Nanobody binding to a Pseudonocardiaceae regulatory protein

The target is a regulatory protein from Pseudonocardiaceae: MRLLIDTSRVQFQVSKVGPKTDQNGVQRMERNTNVPMWSVQLVAMDDSGAEVINVTVTAPQPPKVDVGTSVNAVELQAIPWAQNGKNGVAYRASEIKQVTASKSSSSAASS

The starting binder is a nanobody, numbered sequentially along its chain: EVQLVESGGRLVRTGGSLRLSCAASGFTVRSAAMGWFRQAPGKEREVVAAIRARIGLRWHADFVKGRFTISRDNAKNTVYLQMNSLKPEDTAVYYCAAARSFPIASESQVDYWGQGTQVTVSS

Structure prediction before any mutation:
Amino acid sequence: MRLLIDTSRVQFQVSKVGPKTDQNGVQRMERNTNVPMWSVQLVAMDDSGAEVINVTVTAPQPPKVDVGTSVNAVELQAIPWAQNGKNGVAYRASEIKQVTASKSSSSAASS
Amino acid sequence: EVQLVESGGRLVRTGGSLRLSCAASGFTVRSAAMGWFRQAPGKEREVVAAIRARIGLRWHADFVKGRFTISRDNAKNTVYLQMNSLKPEDTAVYYCAAARSFPIASESQVDYWGQGTQVTVSS
């Protein structure tokens, strides 16, 4: 079950980016499409605190994001899991995009 | 001892709005996943919305999307459900729930339940 998460009140910053690997260090591929999988570690923040989440993105190229930059997690989904009395959540996003800074119209500025 | 106490349920007209509150004690809401469930007469209890209280990640069931909003106030150790555009089909007992895992998608994930608050939507 994949649950679409509302991120409208949460900011994300990248803390780590890399290939998602198996136990042998080989990059994992999406089973049906054979597209590379990437792991993006995000610091999720709002007025109340911060938490680290690891988000999987499937894309032919690594996400073009830099560590320490603000990003949007497009279509962030949570996949809850429970096994043998333990539980957790896996996160996936369709894309991790660097936040475009607000355009400054310095040539048009007044006051 | 863990307690969840819902309040705010009452009779409202179709199209009306209502805000439910859930005051928690015996644990810190901030460290938990919180949710709202509802049970209409003769039906099974169903999940309405859930929140990861530390950072405000939320999800809502499709049948309430755009109408209901879960939120929390960590300083007050309280979770809310804002219900807008109410319909007679929303008539149910609403329960606050706490769990260790976010998101909460089923009853089997719930560690603690409140006693419930009745919401009745009249035509």
């Amino acid at each position: 079950m994949r649950l679409l998460i509302d991120t409208s009140r949460v900011q994300f910053q990248v803390s780590k980016v890399g290939p998602k690997t198996d136990q042998n260090g080989v990059q994992r591929m999406e089973r049906n499409t054979n597209v590379p999988m990437w792991s993006v570690q995000l610091v999720a923040m709002d007025d109340s605190g911060a938490e680290v989440i690891n988000v999987t993105v499937t894309a032919p190229q690594p996400p073009k994001v830099d560590v320490g930059t603000s990003v949007n997690a497009v279509e962030l989904q949570a996949i809850p899991w429970a096994q043998n009395g333990k539980n957790g959540v896996a996160y996936r996003a369709s894309e991790i995009k660097q936040v475009t800074a607000s355009k400054s119209s310095s040539s048009a500025a007044s006051s | 001892e863990v307690q969840l106490v819902e309040s705010g349920g009452r009779l409202v007209r179709t199209g009306g709005s209502l805000r439910l509150s859930c005051a928690a004690s015996g644990f810190t809401v901030r460290s938990a996943a919180m949710g709202w469930f509802r049970q209409a007469p003769g039906k099974e209890r169903e999940v309405v919305a859930a929140i990861r209280a530390r950072i405000g990640l939320r999800w809502h069931a499709d049948f309430v999307k755009g109408r209901f909003t879960i939120s929390r106030d960590n300083a007050k150790n309280t979770v809310y459900l804002q219900m807008n555009s109410l319909k007679p089909e929303d008539t149910a007992v609403y329960y606050c729930a706490a769990a260790r895992s976010f998101p909460i998608a089923s009853e089997s994930q719930v560690d603690y339940w409140g006693q419930g608050t009745q919401v009745t939507v009249s035509s």

All structures and outcomes here are computed predictions, untested by experiment.

Does L57D in the binder's CDR2 improve binding, or is it a liability? It is predicted to be a severe liability, so the starting design remains the baseline, the best design so far. L57 rests against target I5 and V10, whereas the mutant has no reliable bound position. Placing a charge against these hydrophobic side chains is probably costly.

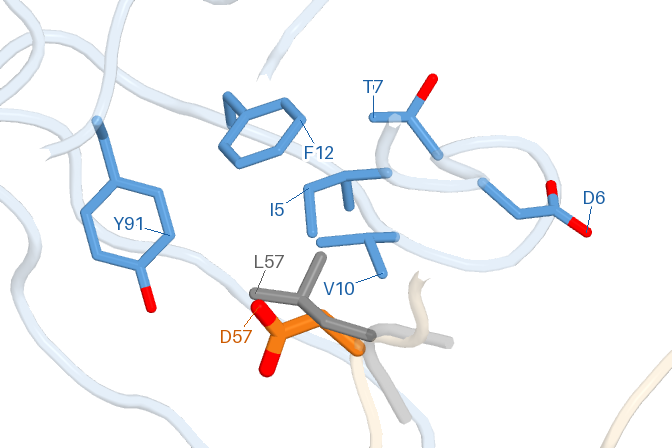
L57D is shown with the old side chain in gray, the new one in orange, and target residues including I5 and V10 in blue. Only one of the repeated predictions is pictured each time, with dashes for its possible hydrogen bonds; some don't hold up in repeat predictions, and the text doesn't count them.

What is the expected outcome of R30L in CDR1? Binding is likely comparable to the baseline, which stays unchanged. The arginine hydrogen bonds to the backbone of target S48, while leucine only grazes that loop residue. The bond appears to contribute little.

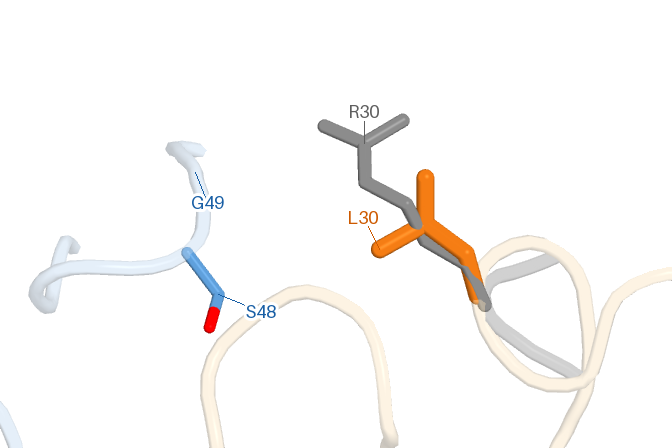
R30L is shown beside target S48 and G49.

If the binder differed only by A53P in CDR2, how would its affinity compare? Predicted affinity is much higher, and this mutant becomes the baseline. A53 has no lasting target contact, and proline merely brushes target E51. The gains come from its neighbors: binder R52 hydrogen bonds to target Y91, and binder R54 adds a backbone hydrogen bond to target S48 and a salt bridge with target E51. Proline restricts the backbone, so it may help by shaping the loop.

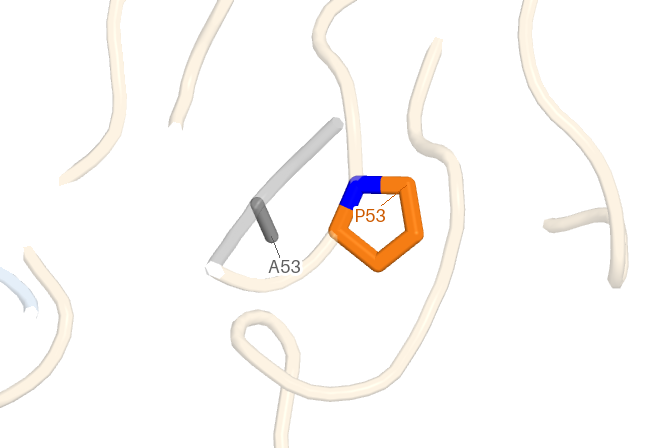
A53P is shown with no target residue near enough to draw.

Is the I55E mutant better, worse or the same as the baseline? It is predicted to bind far worse and is dropped. In CDR2, I55 nestles among target V10, A44, M45, D46, A50 and E51. Glutamate keeps only the contact with E51, bringing two negative charges together. The binder shifts, and its G56 loses a backbone hydrogen bond to target D46. Lost packing and repulsion probably both contribute.

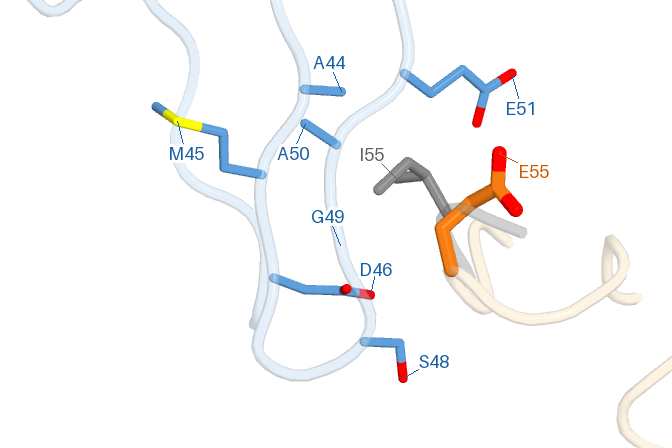
I55E is shown among target residues including A44, D46, A50 and E51.

Do R52N and G56R together in CDR2 help binding or hinder it? They are predicted to hinder it greatly, and neither is kept. N52 hydrogen bonds to target E51 but lacks the arginine's salt bridge there and its bond to target Y91. R56 retains the glycine's backbone bond and adds salt bridges with target D46 and D47, yet lies near the positive target R9. The binder also shifts, and either replacement could be responsible for the decline.

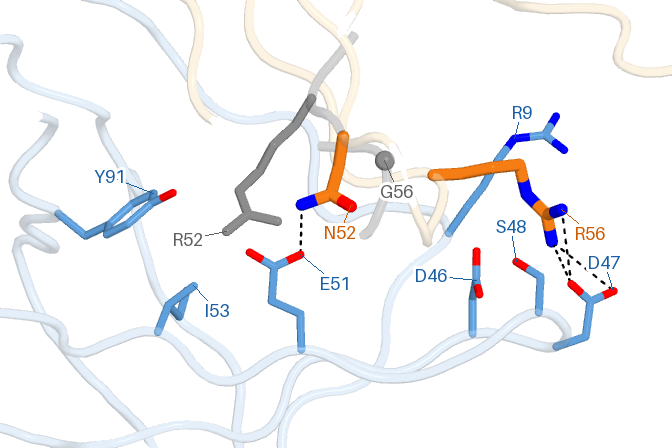
R52N and G56R are shown with target R9, D46, D47, E51 and Y91.

How is I55Y expected to fare against the baseline? Binding is likely much impaired, so isoleucine stays. Its packing around target A44 and A50 gives way to a complex that cannot be modelled with confidence. The site may be too tight for an aromatic ring.

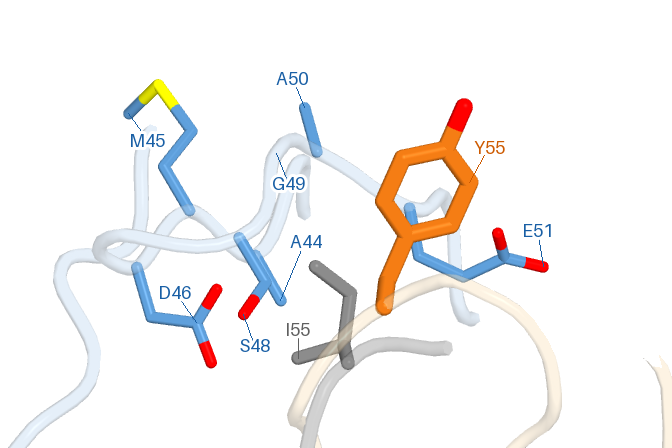
I55Y is shown near target A44, D46, A50 and E51.

Suppose the binder carried both R52G and I55T: where would its affinity stand? It is computed to be far lower, and the baseline holds. Glycine gives up the arginine's links to target E51 and Y91. Threonine still touches target D46, A50 and E51 and hydrogen bonds to the last, but no longer reaches V10, A44 or M45. Both the lost salt bridge and the reduced hydrophobic packing are plausible causes.

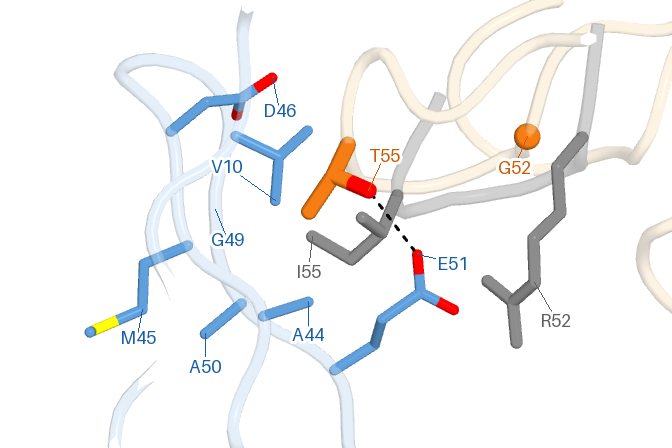
R52G and I55T are shown with target V10, A44, A50 and E51.

Is a mutant with S31T in CDR1 and F102K in CDR3 better, worse or the same? It is far better in the prediction, and both replacements join A53P in the baseline. Position 31 has no stable target contact before or after. F102 lies against target I5, whereas lysine hydrogen bonds to the side chain and backbone of target N87.

The binder settles differently, bringing its W59 onto target I5 and A78 and its framework V47 onto target L3. Some contacts go, including the salt bridge from binder R54 to target E51. Removing the phenyl ring may allow this rearrangement, though neither replacement is tested alone.

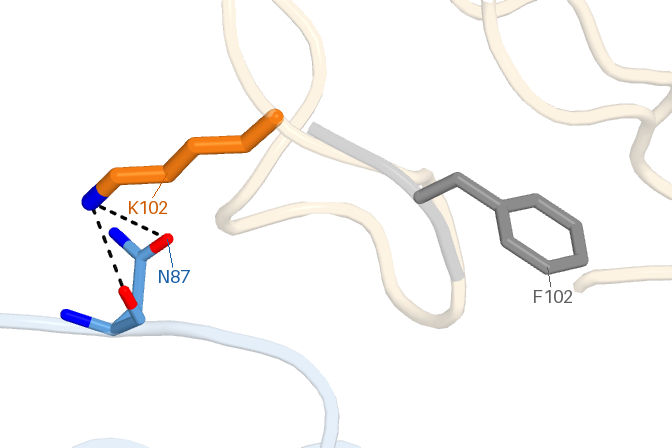
F102K is shown beside target N87, with the old binder laid onto the new pose.

Is A33S in CDR1 a benefit or a liability? Neither: it is predicted to be neutral and is not adopted. Neither alanine nor serine steadily touches the target. Elsewhere, binder I55 gains contact with target G49, while binder S108 and Q109 lose hydrogen bonds to target N87 and G88, suggesting that those bonds are dispensable.

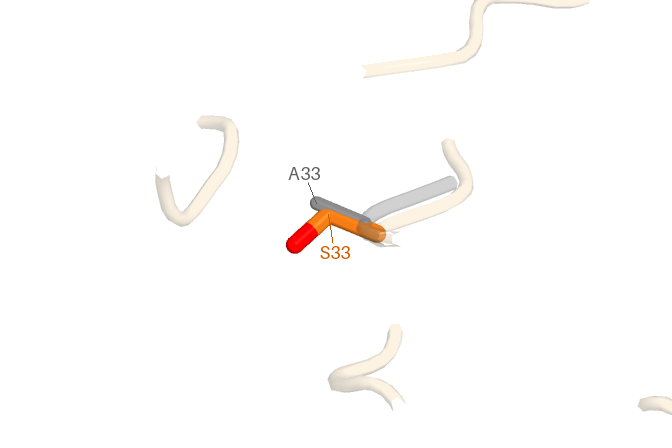
A33S is shown with no target residue close enough to include.

What should be expected of Q109L in CDR3? Binding is likely similar to the baseline, which keeps its glutamine. A hydrogen bond to the backbone of target G88 is exchanged for packing against target N87 and G88. The two may be of similar value, or the position may matter little.

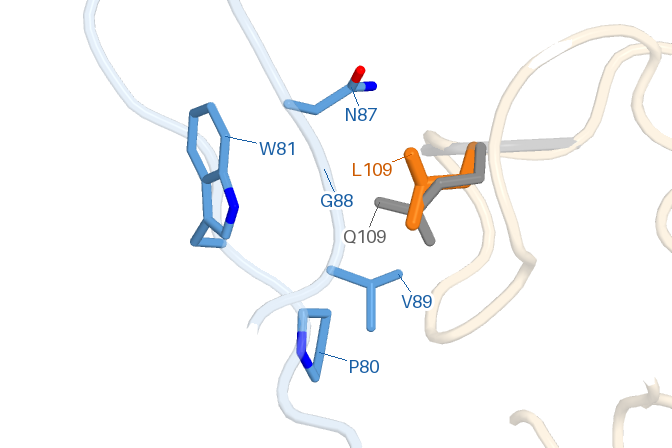
Q109L is shown near target P80, N87, G88 and V89.

How would affinity compare with W59Y in CDR2 and S106T in CDR3? Modelled affinity is much lower, and both are discarded. Tyrosine preserves the tryptophan's contacts with target L3, I5 and A78 but misses Y91. Position 106 touches target P80 either way. Binder R58 gains a salt bridge with target D6, but binder D62 loses its packing on target M1 and its salt bridge with target R2. The smaller ring may cover the hydrophobic surface less well, although threonine could share the blame.

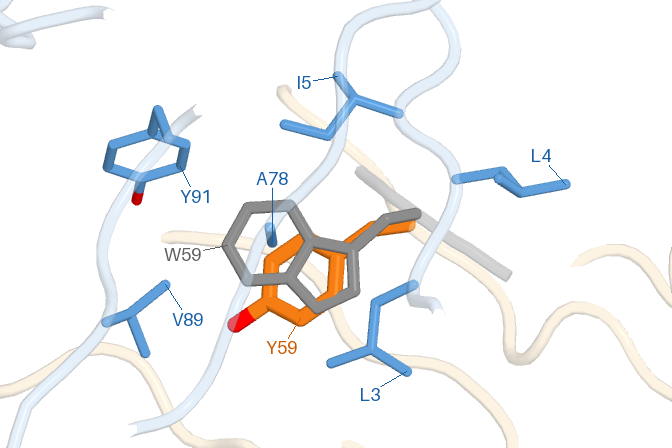
W59Y is shown against target L3, I5, A78 and Y91.

Do P53A and K102G together leave the binder better, worse or the same? Predicted binding is about the same, and the baseline is retained. Alanine, like proline, only skims target E51, and glycine forfeits both lysine bonds to target N87. Unless the replacements offset each other, this suggests that the earlier gain owes little to those bonds, and that proline is no longer needed in this arrangement.

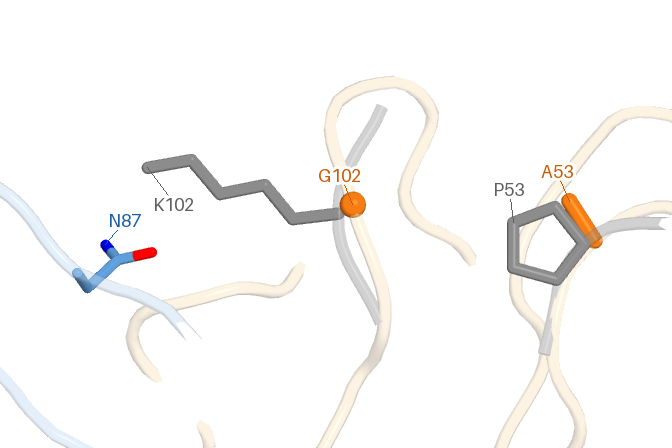
P53A and K102G are shown with target N87.

Does A105I in CDR3 strengthen binding or weaken it? It is predicted to weaken it sharply, so alanine stays. A105 sits against target P80 and V89, but isoleucine finds no lasting contact. The binder moves, its V47 leaving target L3 and its W59 leaving target I5 and A78. The branched side chain probably cannot fit where a methyl group does.

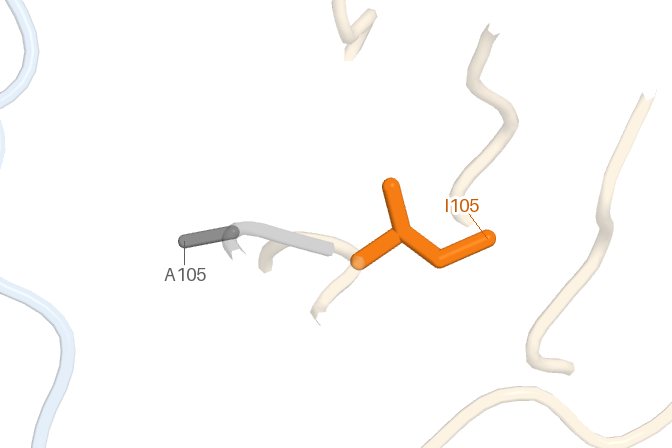
A105I is shown with the old binder laid onto the new pose and no target residue near enough to draw.

What is the likely result of pairing K102W with Q109E? Binding is expected to be impaired, and the pair is not kept. Tryptophan trades the lysine's bonds to target N87 for packing on target I5 and a hydrogen bond to target Y91. E109 loses the bond to target G88. As the binder shifts, the V47 and W59 contacts gained with S31T and F102K disappear. An aromatic ring at 102 may compete with binder W59 for target I5, though an effect of Q109E cannot be excluded.

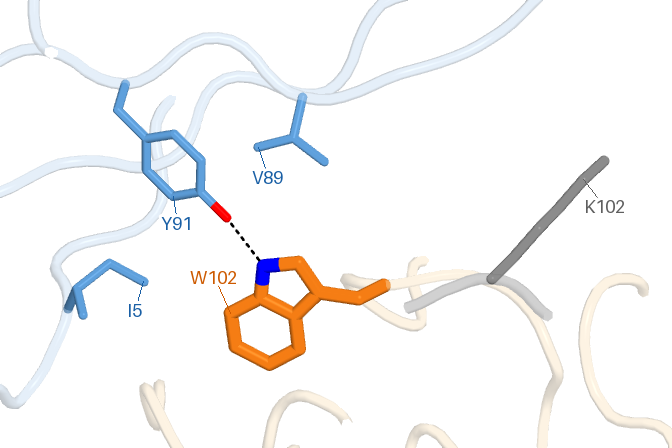
K102W is shown with target I5, V89 and Y91, with the old binder laid onto the new pose.

With L57Y as the only change, how would affinity compare? It is predicted to be far lower, and leucine remains. Both side chains contact target I5 and V10, and binder R52 even adds packing against target E51. The contacts do not explain the drop.

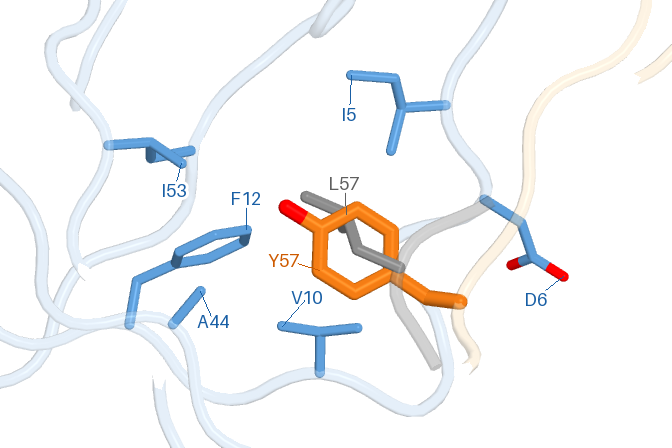
L57Y is shown among target I5, V10, F12 and I53.

Is G56V better than the baseline, worse or the same? It is computed to bind worse, so glycine stays. The backbone hydrogen bond to target D46 survives, leaving no lost contact to blame. The loop may need a backbone shape that glycine adopts more easily.

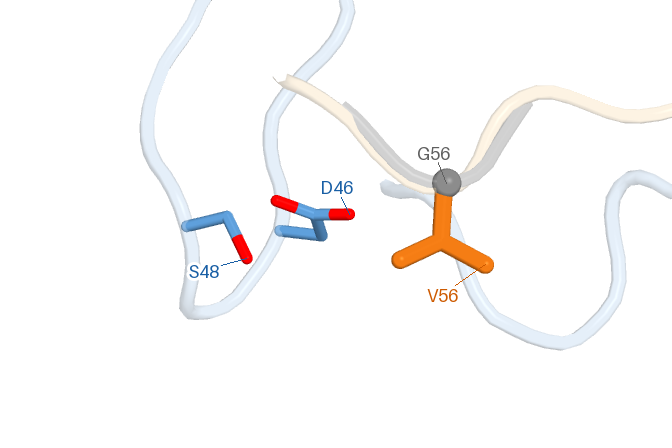
G56V is shown beside target D46 and S48.

Are R52M and I55F together an improvement or a liability? They are a large predicted liability and are set aside. In the baseline, R52 bonds to target E51 and Y91 while I55 fits against target A44 and A50; the mutant cannot be placed reliably. Methionine cannot form the salt bridge, and phenylalanine may crowd the site as suspected for tyrosine, but their effects are not separated.

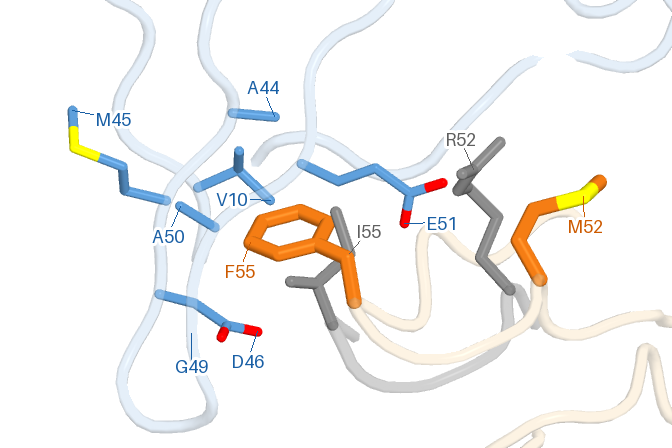
R52M and I55F are shown with target A44, D46, A50 and E51.

What outcome is expected from L57H with S106T? Binding is likely greatly impaired, and neither is carried forward. L57 contacts target I5 and V10, and S106 contacts target P80, but no dependable complex emerges for the mutant. A poor fit for histidine would agree with the other results at 57, although S106T is never tested alone.

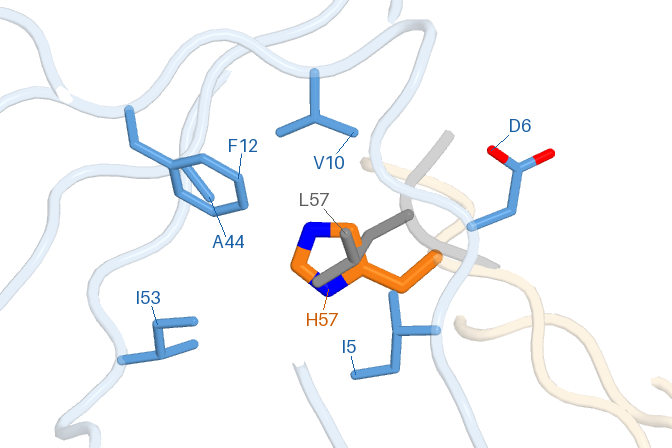
L57H is shown among target I5, V10, F12 and I53.

Which design is best overall? It carries S31T, A53P and F102K, has a confidently modelled interface, and is predicted to bind far better than the start.

Its sequence is: EVQLVESGGRLVRTGGSLRLSCAASGFTVRTAAMGWFRQAPGKEREVVAAIRPRIGLRWHADFVKGRFTISRDNAKNTVYLQMNSLKPEDTAVYYCAAARSKPIASESQVDYWGQGTQVTVSS

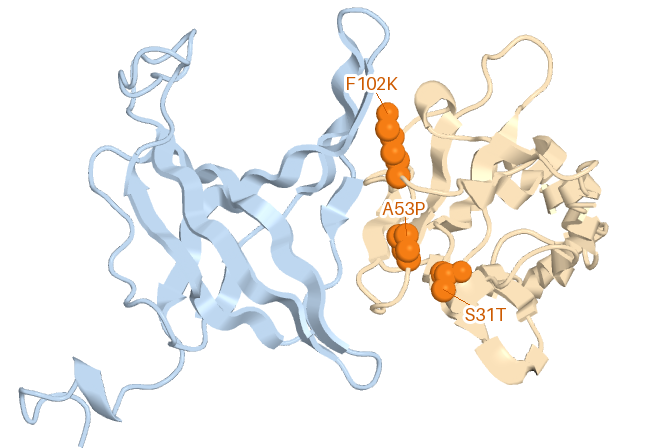
The final complex is shown with the target in pale blue, the binder in pale orange, and side chains that differ from the start as orange spheres.

What does this target want from a binder? The predictions favor a closely fitted CDR2. That means arginine at 52 for target E51 and Y91, isoleucine at 55 against target A44 and A50, glycine at 56 beside target D46, leucine at 57 on target I5 and V10, and tryptophan at 59 across target L3, I5, A78 and Y91. The evidence for 52 and 59 comes only from paired replacements. Binder R58, H60 and D62 add backbone hydrogen bonds with target D6, L4 and R2, respectively, though their side chains are not varied.

In CDR3, the predictions favor a small alanine at 105 against target P80 and V89, and apparently a nonaromatic residue at 102. Binder positions 30, 33 and 109 tolerate the single replacements tried, and proline at 53 helps in the starting design but may be optional later. They argue against negative charges or aromatic rings at 55 and 57, losing the arginine at 52, and extra bulk at 56 or 105.